Scientist: The target is an MmeI-like DNA-methyltransferase domain-containing protein from bacteria: MEEEIHNDNQVKSKQRVTDHGEVFTAQREVNAMLDLVKQETERIDSRFLEPACGTGNFLVEILKRKLAVVEQRYAKSQIEYERYAILAISSIYGVDILQDNVQTCRDRLLGIFTHYYQKNYKSLKSDFLRSAEFILSKNILWGDALDLRTPDENADPIVFSEWSAVNGSMISPINGNQFPCN

The starting design is a 63-residue minibinder: MLLFVSKEQFEIMKKEAKKKGIEIIKGDFSLEEILKKYSDKGKDVLVESIDENGDYYYNVIIN

Predicted structure:
């Protein structure tokens, strides 16, 4: 089930254009770099970080593209779909300075993830969906994108997890530490 | 938007970046330094970084 995408601010107006990633491309000069980045959105495990991600307009588009590839390649096997869908969502990262935006982004991404799962299968595994939710709690983080620290007085370093497929459909952090950090 | 790519993919992208005049940066950069300098600056860049351990990172920044 798709979670609410109505958030209060300018992000909602950009959302009304629907395929934000496609609108993004149409609103800018086409260049070869954008084409190469588009190809990377079709690699299930390519790692994307959106600093100042807002409520996740770009990340939602990236996830949709990756899940479309997972569906195309693996939908005939629910076990393989689950394995690669987890890999897809585990490769997406975001940071935003507003906690409400972070939660909205997590909810939207989980909604898209759940929608693609329900579209393909009648028997939905709650543990699978809880795994995606956990990954999002570790990948979409509250923080200042310019220094990668929490915006409170503690200014704690933001910690990103690096995930790998260790047990087939279950994925674990490799080190449990952030991407390159100061 | 920041993308992490392999060396092989970076070399492919670097060829296209040179044709387009897109800046290619090499240096000893943390992720924080890359974001501060290149994020939200209206230019696309390719960054090759080496960390304290001598490991290379290859990033594409799209603005």

Where does it sit?

Colleague: Its first strand pairs with the target strand carrying R47 and L49. Its first helix lies against target A32, L36 and E40, and its second reaches target L146, D147 and L148. Every structure and outcome here is computed, not measured.

Scientist: Binder L31, in the second helix, touches target L49 and L148, while its neighbor E32 touches target D147. What is predicted for binding with L31F and E32S?

Colleague: Decline. F31 contacts target L49, F160 and F179, and S32 contacts L148. The larger ring may fit less well, but either mutation could be responsible.

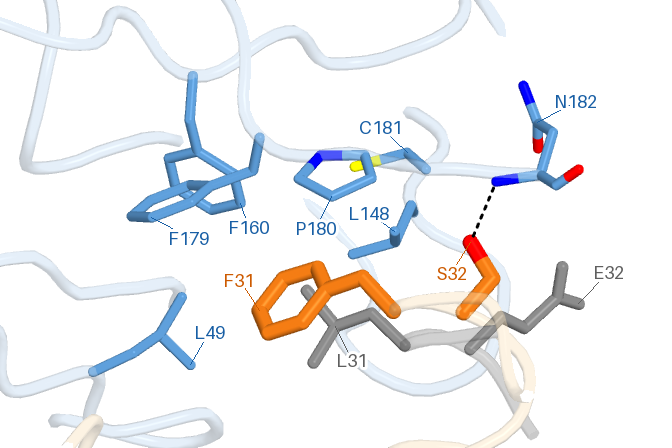
L31F and E32S near target L49, L148, F160 and F179, with old side chains gray, new ones orange and target residues blue. Only one of the repeated predictions is pictured each time, with dashes for its possible hydrogen bonds; the description keeps to bonds found in a majority of the models.

Scientist: Binder M13, in the first helix, rests against target L36 and E40. Does M13S strengthen the hold?

Colleague: No, predicted binding gets far weaker, and no reliable pose emerges. Serine is probably too short and polar to replace methionine against L36.

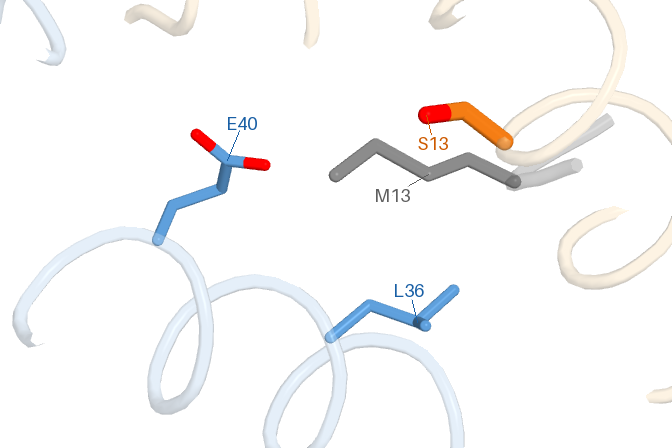
M13S overlaid on the parent pose, beside target L36 and E40.

Scientist: Binder E16, in the first helix, touches target A32 and L36, and L35, in the second, touches target L148. Which way do E16T and L35K push binding?

Colleague: Sharply downward in the prediction, with no dependable pose. Lysine may put a charge into a hydrophobic contact, though threonine's shorter reach could also matter.

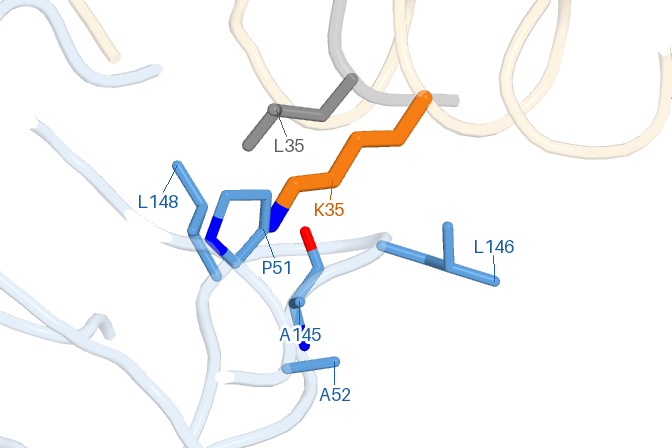
L35K overlaid on the parent pose, near target P51, L146 and L148.

Scientist: Binder Q9, in the first helix, hydrogen-bonds to target E40. How would binding shift with Q9R?

Colleague: It is predicted to strengthen, so this becomes the parent sequence. R9 forms a salt bridge with target E40, hydrogen-bonds to Q39 and lies against R43. Those bonds apparently outweigh R43's like charge and a lost contact between binder V60 and target M33.

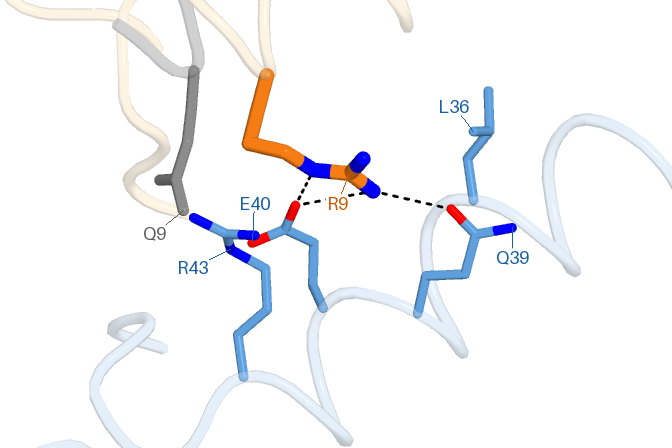
Q9R among target L36, Q39, E40 and R43.

Scientist: Binder L3, in the first strand, contacts target V37, E40 and F48, while loop residue E52 has no lasting contact. Does binding survive L3N with E52K?

Colleague: Yes, and predicted binding improves, so both carry forward. N3 keeps E40 and F48 and adds hydrogen bonds to target S46 and the R47 backbone. Binder L2 also gains target P51, and binder Y57 gains C181. The new bonds plausibly secure the strand pairing, but K52, though still without steady contact, could contribute.

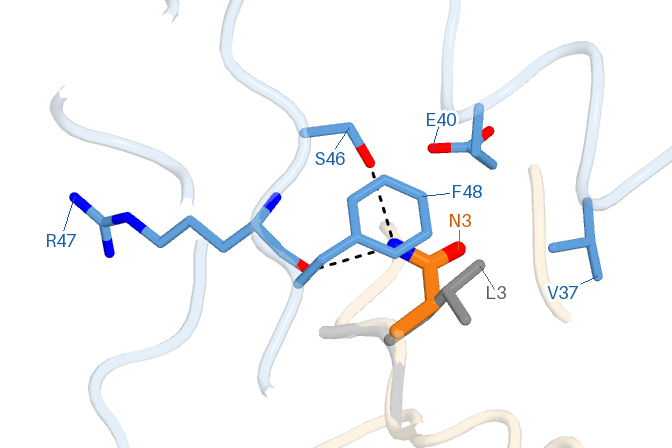
L3N beside target E40, S46, R47 and F48.

Scientist: Binder R9 now bonds to target Q39, E40 and the L36 backbone. Is reverting it, R9Q, an improvement over the parent sequence?

Colleague: No, it's a large predicted step backward, without a trustworthy pose. Neutral glutamine cannot form the salt bridge. The starting design managed with Q9, so the mutations since may have increased reliance on arginine.

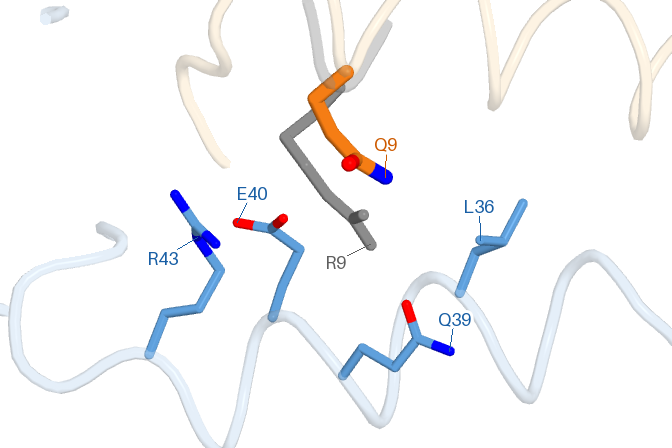
R9Q overlaid on the parent pose, near target Q39, E40 and R43.

Scientist: Binder L35 sits against target P51 and L148, while Y56, in the last strand, makes no steady contact. What is the predicted consequence of L35S with Y56F?

Colleague: A steep decline, leaving no convincing pose. Both designs that replace L35 with something polar fare badly, suggesting a need for hydrophobic bulk, but each carries a second mutation.

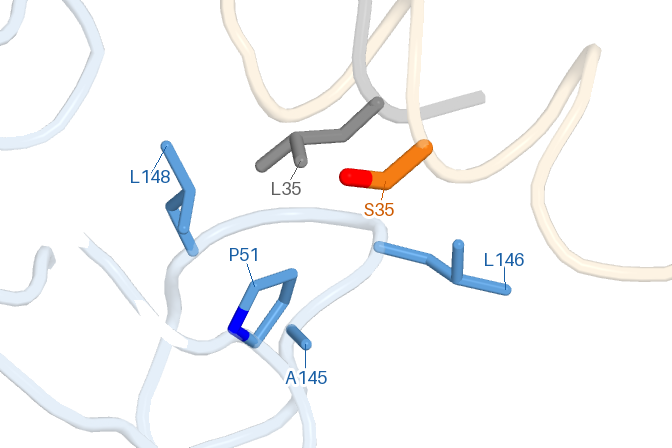
L35S overlaid on the parent pose, near target P51, L146 and L148.

Scientist: Binder L2, in the first strand, pairs its backbone with target L49 and touches P51. Does L2Y tighten the grip?

Colleague: No, predicted binding gets much weaker. Y2 retains both interactions, so the contacts don't explain the loss.

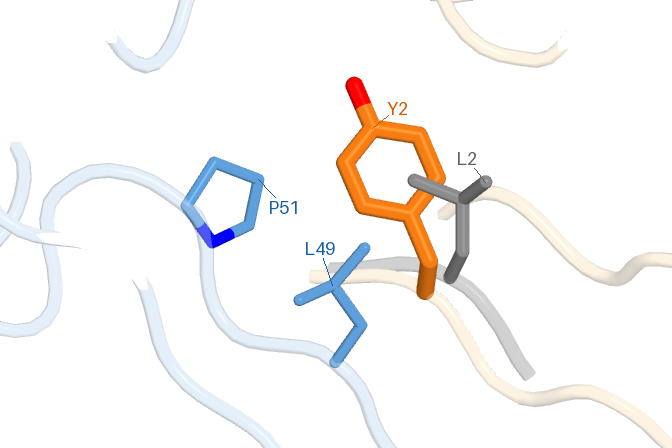
L2Y beside target L49 and P51.

Scientist: Binder S39, in a loop, only grazes target P51. In which direction does S39Y push binding?

Colleague: Upward, by prediction, and it joins the parent sequence. Y39 makes real contact with P51. Aromatic rings often sit well against proline, which likely explains the gain.

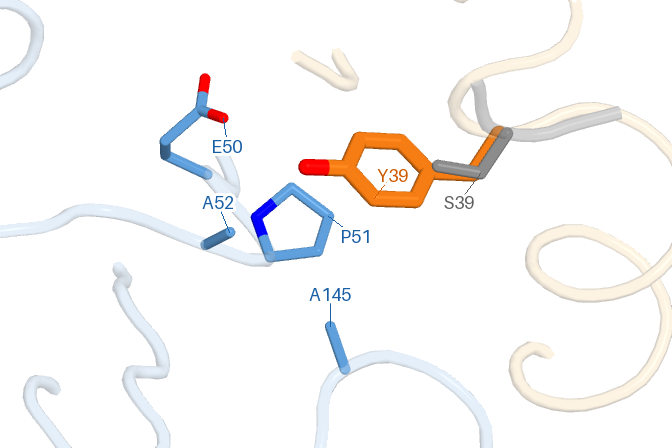
S39Y near target E50, P51, A52 and A145.

Scientist: Binder R9 still engages target Q39 and E40, close to R43. How would binding shift with R9D?

Colleague: It is predicted to weaken greatly, and no reliable pose is found. Aspartate might seem to suit target R43, but it is short, gives up the salt bridge and probably repels E40.

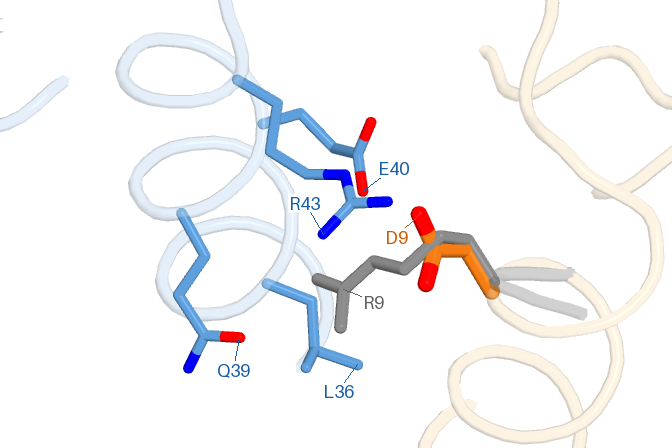
R9D overlaid on the parent pose, near target Q39, E40 and R43.

Scientist: Binder M13 now touches target M33, L36 and E40, and Y57, in the last strand, touches target P180 and C181. Does binding survive M13Y with Y57F intact?

Colleague: No, it weakens in the prediction. The pose moves, and Y13 hydrogen-bonds to target E40 and keeps L36 but loses M33. F57 has no lasting contact, while binder F4 picks up target C181. Either mutation could drive the shift.

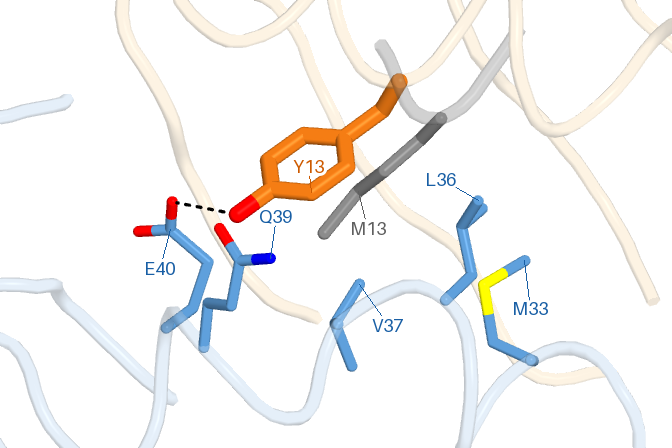
M13Y beside target M33, L36 and E40.

Scientist: Binder I22, in a loop, contacts target M33. Does I22V improve on the parent sequence?

Colleague: No, predicted binding is on par, so the parent stays. The smaller V22 just brushes target E29 and M33. Binder M13 loses M33 while binder I62 gains it, perhaps compensating.

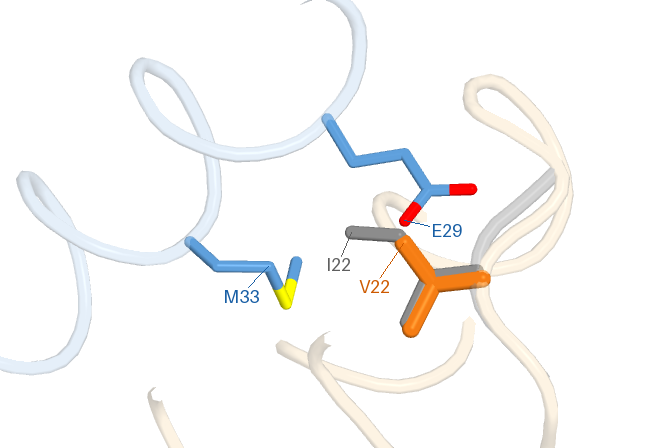
I22V near target E29 and M33, with the old binder overlaid on the new pose.

Scientist: Binder I62, in the last strand, leans on target V37. What change in binding is predicted for I62L?

Colleague: None, and we keep isoleucine. L62 touches V37 too, so either hydrophobic shape seems adequate.

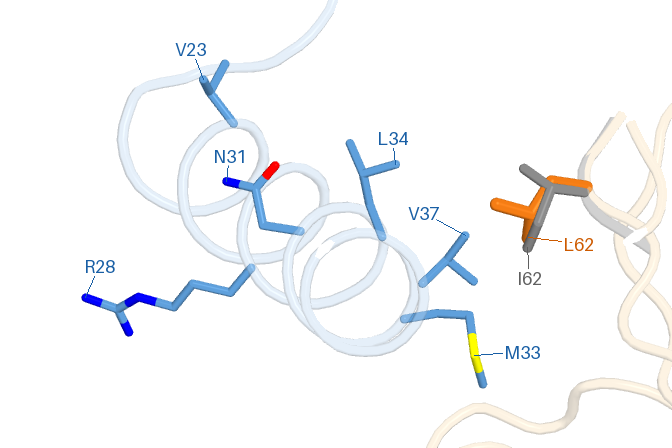
I62L near target M33, L34 and V37.

Scientist: Binder R9 holds target Q39 and E40, and binder Y57 meets target P180 and C181. Do R9D and Y57F together strengthen binding?

Colleague: No, predicted binding is far weaker, with no credible pose. R9D did that alone, so this says little about Y57F.

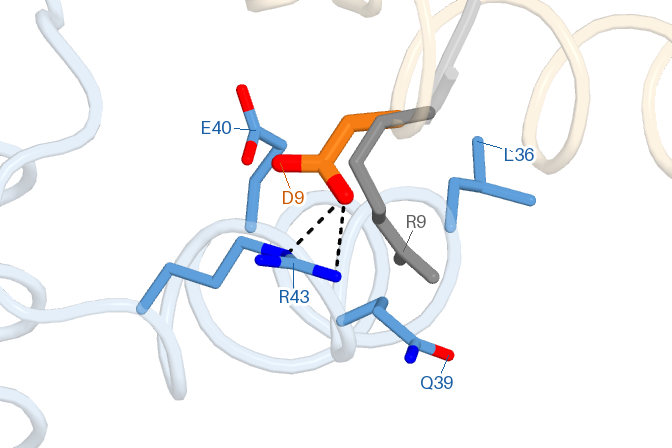
R9D near target L36, Q39, E40 and R43.

Scientist: Where does M13Y alone push binding, replacing the methionine against target M33, L36 and E40?

Colleague: Far downward, by prediction. Y13 again bonds to E40 and loses M33 as the pose shifts. Binder R9 loses its Q39 hydrogen bond and its packing against E40, and binder L31 loses target L49. New contacts with target A32, A52 and L146 apparently don't compensate. The ring seems too bulky, and it hurts without Y57F. With serine also faring badly, methionine's size and flexibility look well matched.

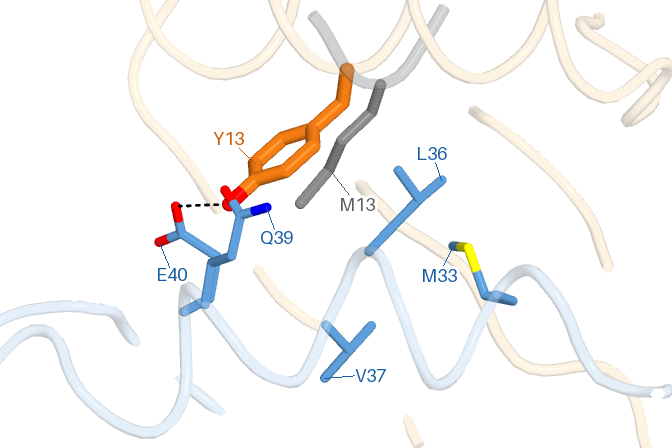
M13Y among target M33, L36, Q39 and E40.

Scientist: Which design is best overall?

Colleague: The one carrying L3N, Q9R, S39Y and E52K, which has a confidently modelled interface and is predicted to bind far better than the start: MLNFVSKERFEIMKKEAKKKGIEIIKGDFSLEEILKKYYDKGKDVLVESIDKNGDYYYNVIIN

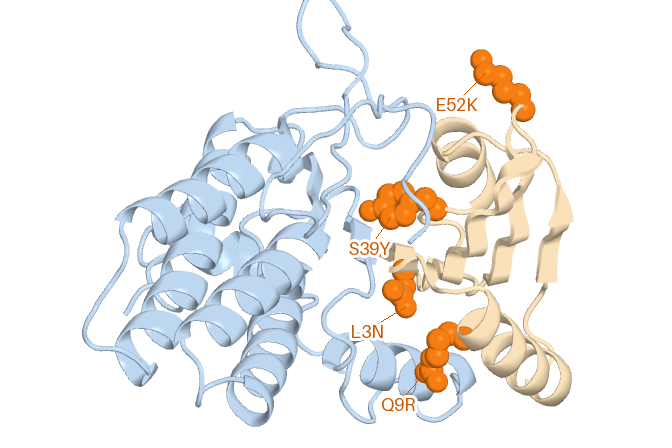
The final complex, with the target pale blue, the binder pale orange and side chains that differ from the start as orange spheres.

Scientist: So what does this target want from a binder?

Colleague: The predictions favor a strand paired with target R47 and L49 through binder F4 and L2, with asparagine at binder position 3 for extra hydrogen bonds, though that mutation only appears alongside E52K. They favor arginine at binder 9 for target Q39 and E40, flexible methionine at 13 against target M33 and L36, and tyrosine at 39 against target P51. Leucines at binder 31 and 35 cover the hydrophobic patch around target L148 and seem worth keeping, though that evidence comes from paired mutations. Binder 22 and 62 tolerate conservative hydrophobic swaps. The predictions argue against glutamine or aspartate at 9, serine or tyrosine at 13, tyrosine at 2 and, less certainly, polar residues at 35.